# Mutating a minibinder against a Bdellovibrio MazG protein

The target was the NTP pyrophosphohydrolase MazG putative catalytic core domain-containing protein from Bdellovibrio.

Target sequence: MDESERQLYLERDYLHRIGVALNAALFIVDRLTEEIKEEEGRLETDSEIERLFYHLADYLLKIDAIVKTRNTHLSEILNNEIQKGKTEISRKNSPSSLV

Starting binder sequence: SWKGKMIALIDVFILGYFQLGADPEIFKLLNKLGDLIVALVAKLIPSEAEKKEIFKEAVKFFDKHRKEFEKEHGPPAPKVVAGLQKFLAALKKA

All structures and effects described here were predicted rather than measured, and real binding may differ.

## 1. Positions 12 and 40

The first variant combined V to F at position 12 with L to K at position 40. The binder's V12 had touched target A21 and A25, while its L40 lay against target L52 and F53.

The pair was strongly disfavored by the calculation, and the starting design stayed. Both new side chains reached further, F12 to target L22 and L60, and K40 to target L56. Crowding or a charge among nonpolar residues could have been responsible, but neither mutation was tried alone.

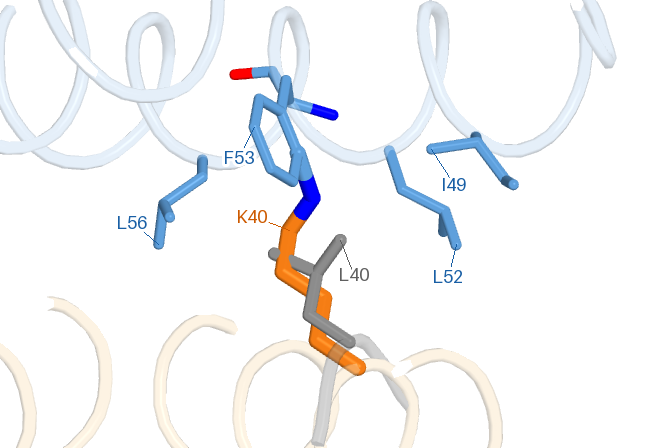
L to K at position 40, with the old side chain gray, the new one orange, and target I49, L52, F53 and L56 blue. These views use one predicted model apiece and draw its polar contacts as dashes; some don't hold up in repeat predictions, and the text doesn't count them.

## 2. Position 15

L to Y at position 15 replaced a leucine that only grazed target A21. The mutation was expected to help, and this became the best design so far. Tyrosine rested more fully against A21, probably because its ring spanned the space beside the small alanine.

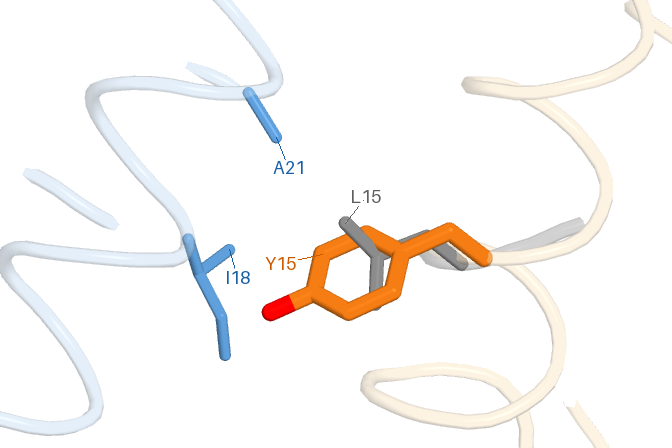
L to Y at position 15, near target I18 and A21.

## 3. Position 19

Q to V at position 19 removed a glutamine that touched target Y14 and I18 and hydrogen-bonded to Y14. The calculation had no real preference, so glutamine stayed. Valine touched the same residues without hydrogen bonding, suggesting that nonpolar contact was enough here.

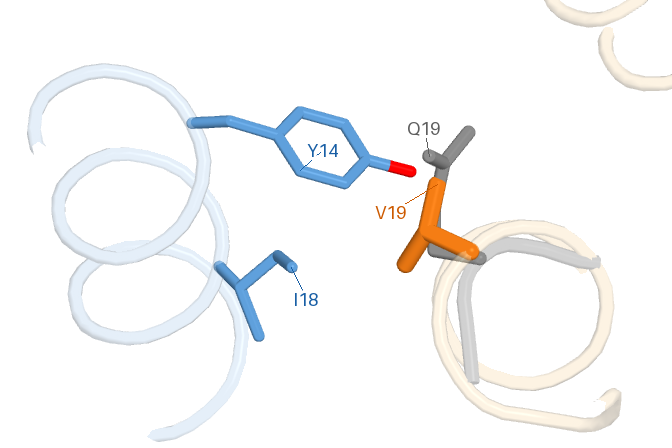
Q to V at position 19, beside target Y14 and I18.

## 4. Positions 9 and 33

L to W at position 9 came with L to F at position 33. Binder L9 had contacted target A25 and V29, and binder L33 had met target L56, Y59, L60 and I63.

This variant was expected to hurt badly and was dropped. W9 left target A25 and picked up I28, L32 and L56, while F33 lost target I63. Together the rings may have been too bulky to fit between the helices.

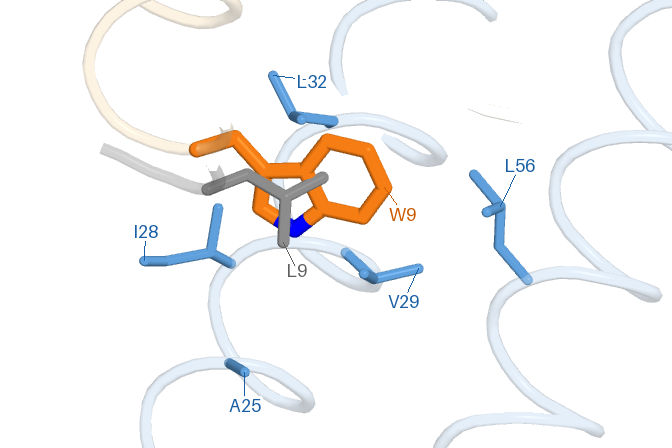
L to W at position 9, among target A25, I28, V29, L32 and L56.

## 5. Position 36

L to Y at position 36 changed a leucine lying along target L52, H55, L56 and Y59. Little effect was expected, and leucine was retained. Tyrosine lost target L56 but kept the other neighbors, so this position seemed to have room for a ring without benefiting from one.

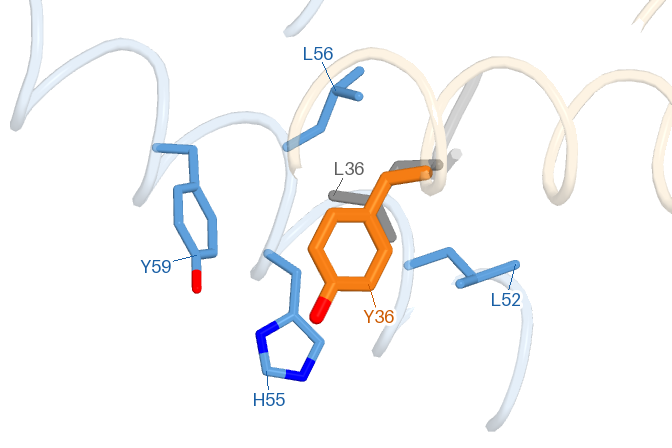
L to Y at position 36, alongside target L52, H55, L56 and Y59.

## 6. Position 9

L to M at position 9 replaced the leucine facing target A25 and V29. The calculation disfavored it, and it was set aside. Methionine traded target A25 for I28, and binder K5 lost contact with target R31. Leucine's compact, branched shape may have fitted better beside A25.

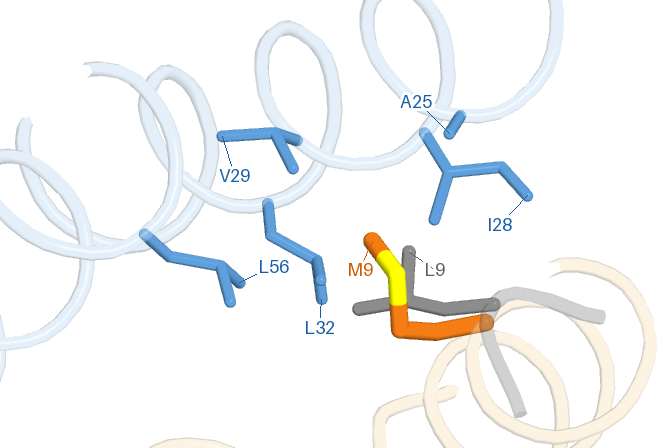
L to M at position 9, with target A25, I28, V29, L32 and L56.

## 7. Positions 6 and 29

This variant paired M to D at position 6 with L to V at position 29. The methionine had just brushed target L32, and the leucine had touched target Y59, K62 and I63.

The combination was expected to hurt and was not kept. D6 remained marginal, V29 no longer reached target K62, and binder L9 lost target A25. An acid near a leucine, or valine's weak preference for helices, might have contributed, but the effects could not be separated.

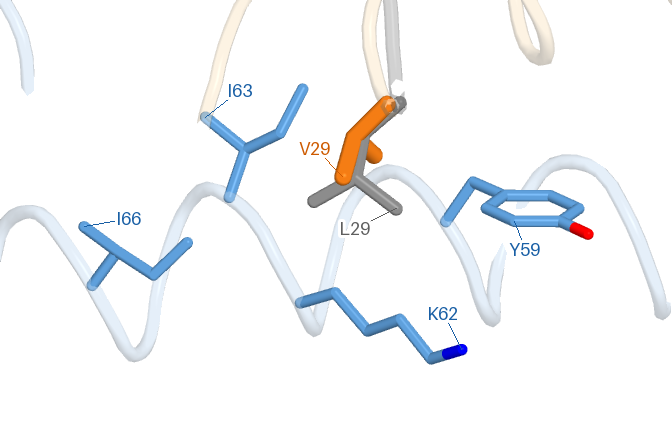
L to V at position 29, near target Y59, K62, I63 and I66.

## 8. Positions 9 and 33

L to W at position 9 was combined with L to Y at position 33. The first leucine had touched target A25 and V29, the second target L56, Y59, L60 and I63.

Disfavored by the calculation, the pair was discarded. The binder sat differently on the target, with W9 against target A25, I28 and V29. Y33 now touched target I49 and L52 and hydrogen-bonded to E48, suggesting that the original arrangement could not easily hold both rings.

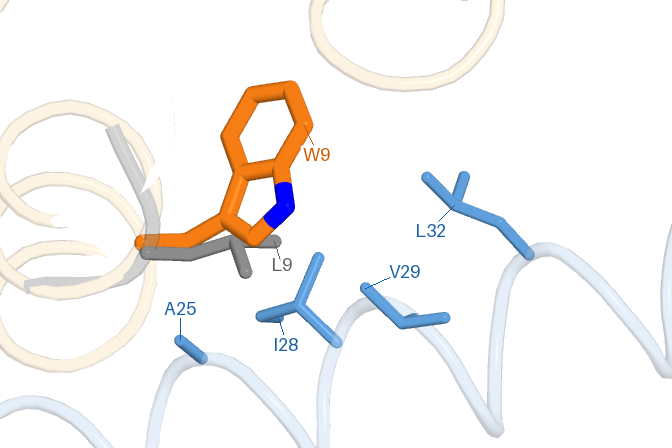
L to W at position 9 near target A25, I28, V29 and L32, with the earlier binder overlaid on the variant's pose.

## 9. Position 25

E to R at position 25 reversed the charge of a loop residue resting on target I66. The prediction hardly moved, and glutamate stayed. Arginine also touched I66, a contact that presumably depended little on charge.

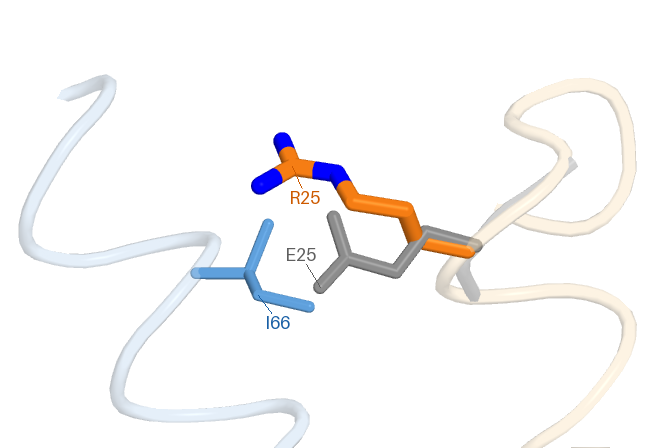
E to R at position 25, beside target I66.

## 10. Position 73

H to Y at position 73 swapped a ring in the binder's third helix that touched target Y14. It was expected neither to help nor to hurt, and was not adopted. Tyrosine kept that contact and added a hydrogen bond to target R17, perhaps worth little in competition with water.

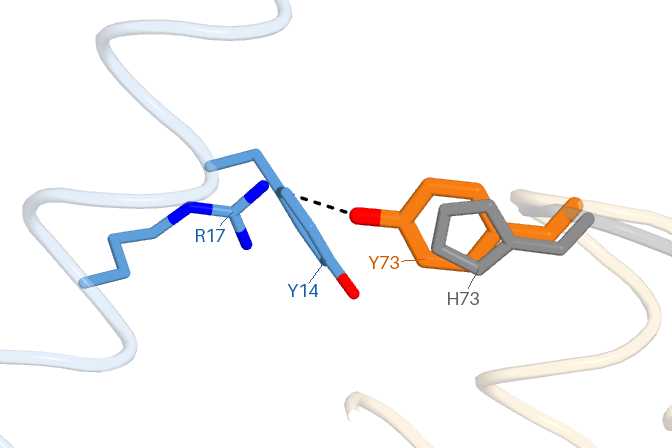
H to Y at position 73, with target Y14 and R17.

## 11. Position 23

D to Q at position 23 replaced a loop aspartate that formed a salt bridge with target R70. The calculation rated the designs about equally, leaving aspartate in place. Glutamine made no lasting target contact, which suggested that the bridge contributed little.

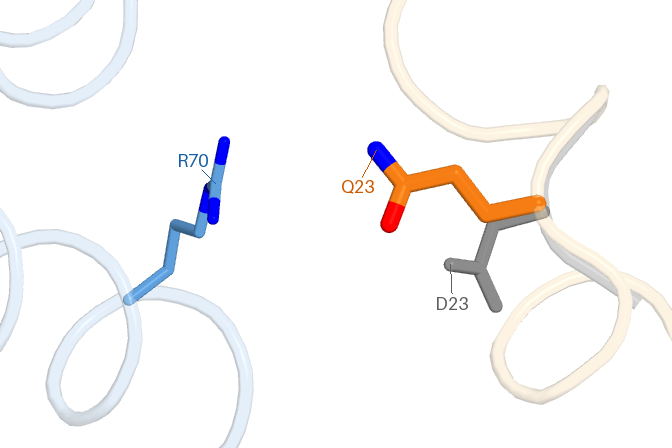
D to Q at position 23, near target R70.

## 12. Position 23

D to N at position 23 exchanged the same partner of target R70 for a neutral residue of similar shape. No appreciable change was expected, and aspartate again stayed. Asparagine also found no stable partner, further evidence that this charge was dispensable.

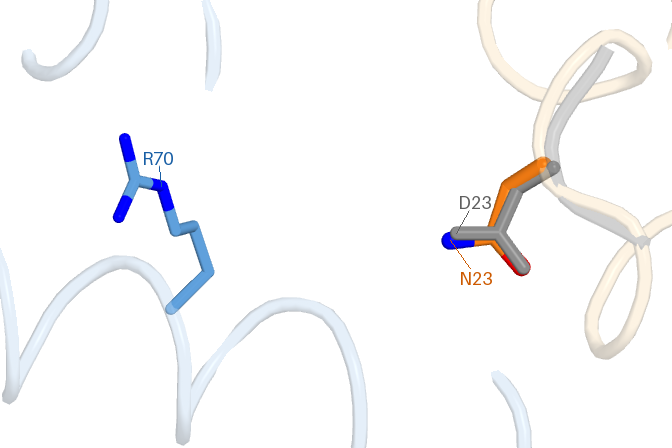
D to N at position 23, near target R70.

## 13. Position 9

L to E at position 9 put an acid where leucine had met target A25 and V29. It was neither favored nor disfavored, so leucine remained. Glutamate touched target A25 and I28, and binder W2 gained a hydrogen bond to target E39. Keeping A25, which methionine had lost, may have mattered, but the contacts did not explain why a charge was tolerated.

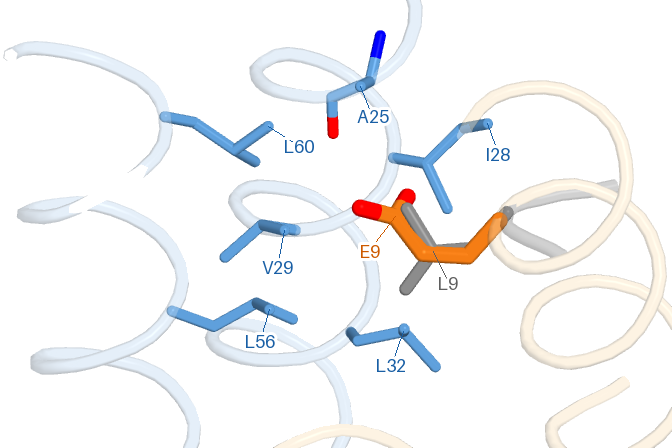
L to E at position 9, among target A25, I28, V29, L32, L56 and L60.

## 14. Position 32

K to L at position 32 removed a lysine lying against target Y59. The predicted effect was negligible, and lysine was kept. Leucine met the same ring, probably standing in for the carbon portion of lysine's side chain.

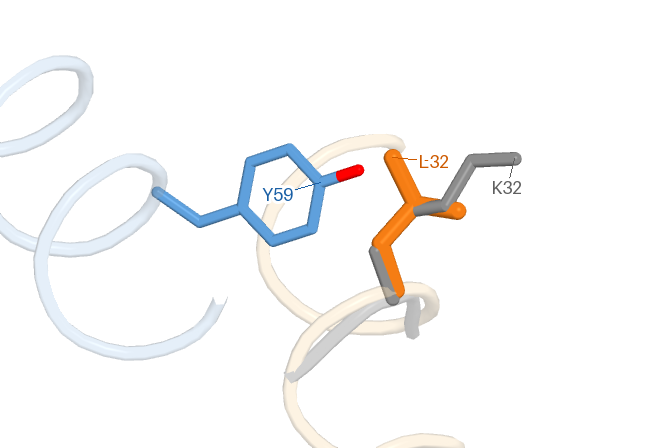
K to L at position 32, beside target Y59.

## 15. Position 2

W to I at position 2 shrank a side chain that touched target L32, E35, I36 and F53 in the best design so far. The calculation favored the mutation, and it was carried forward alongside Y15.

Isoleucine contacted target E35, I36 and E39, with a backbone hydrogen bond to E35. Binder M6 also settled against target L32, and binder L44 against target I36. The smaller residue may have let both helices seat more snugly.

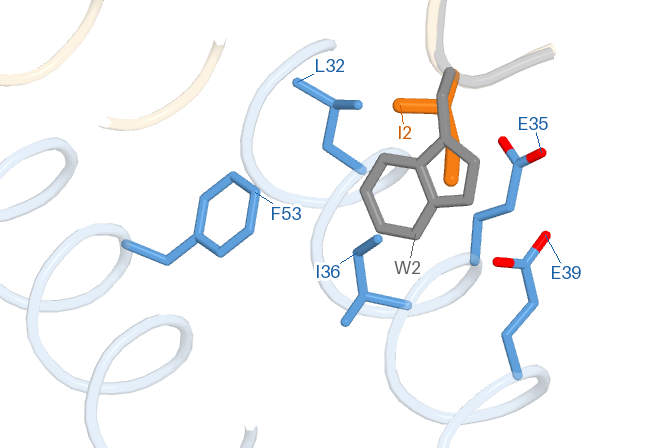
W to I at position 2, with target L32, E35, I36, E39 and F53.

## 16. Position 32

K to I at position 32 replaced the lysine beside target Y59 with a branched side chain. The variant came out about level with the best design so far and was not retained. Isoleucine kept the contact, although binder L36 lost its own with Y59. Position 32 appeared not to need a charge.

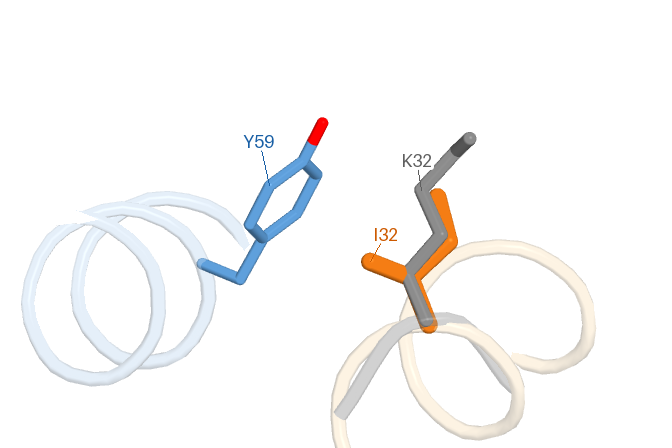
K to I at position 32, beside target Y59.

## 17. Positions 29 and 33

L to D at position 29 accompanied L to I at position 33. Binder L29 had touched target Y59, K62 and I63, and binder L33 had touched target L56, Y59, L60 and I63.

Together they were expected to help, and both were kept. D29 retained target Y59 and I63, I33 retained target L56, Y59 and L60, and binder E25 gained a salt bridge to target R70. That bridge had also appeared in variants 7 and 10 without an overall benefit. The contacts did not explain the improvement, and neither mutation could be credited alone.

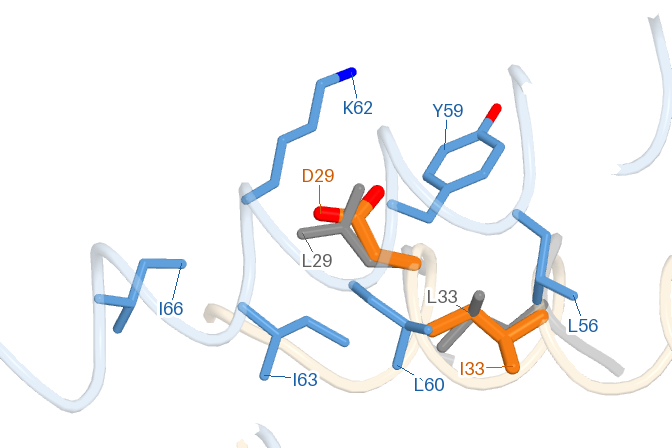
L to D at position 29 and L to I at position 33, with target L56, Y59, L60, K62, I63 and I66.

## What the predictions favor

Variant 17 was the best overall, strongly favored by the calculation over the start. It carried I2, Y15, D29 and I33, and its interface was predicted with confidence.

Final binder sequence: SIKGKMIALIDVFIYGYFQLGADPEIFKDLNKIGDLIVALVAKLIPSEAEKKEIFKEAVKFFDKHRKEFEKEHGPPAPKVVAGLQKFLAALKKA

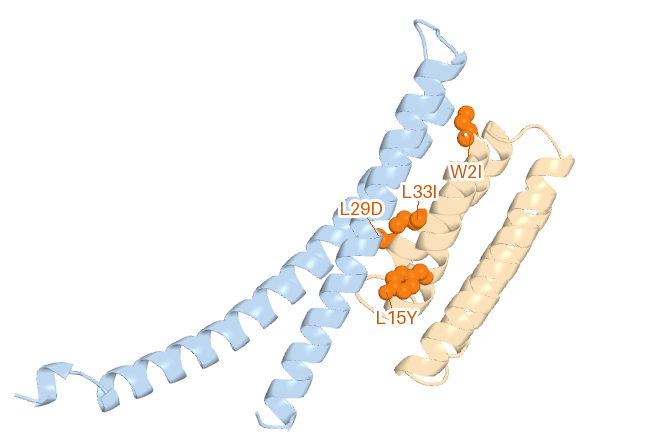
The final complex, with the target pale blue, the binder pale orange and the mutated side chains as orange spheres.

The predictions favored a largely nonpolar interface between helices. On the binder's first helix, that meant isoleucine over tryptophan at position 2, beside target E35 and I36, and tyrosine over leucine at position 15, against target A21. Between them, the modestly sized L9 and V12 covered target A21, A25, I28 and V29. On the second helix, aliphatic residues at positions 33, 36, 40 and 44 followed the target's nonpolar stripe from I49 to L60, with I33 favored together with D29.

Binder positions 19, 23, 25, 32, 36 and 73 tolerated the substitutions tried, and individual polar contacts there counted for little. The calculation disfavored methionine at position 9, though it tolerated glutamate. It also disfavored aromatic rings at both 9 and 33, D6 with V29, and F12 with K40, so those are combinations to avoid, even though their individual mutations were never tried alone.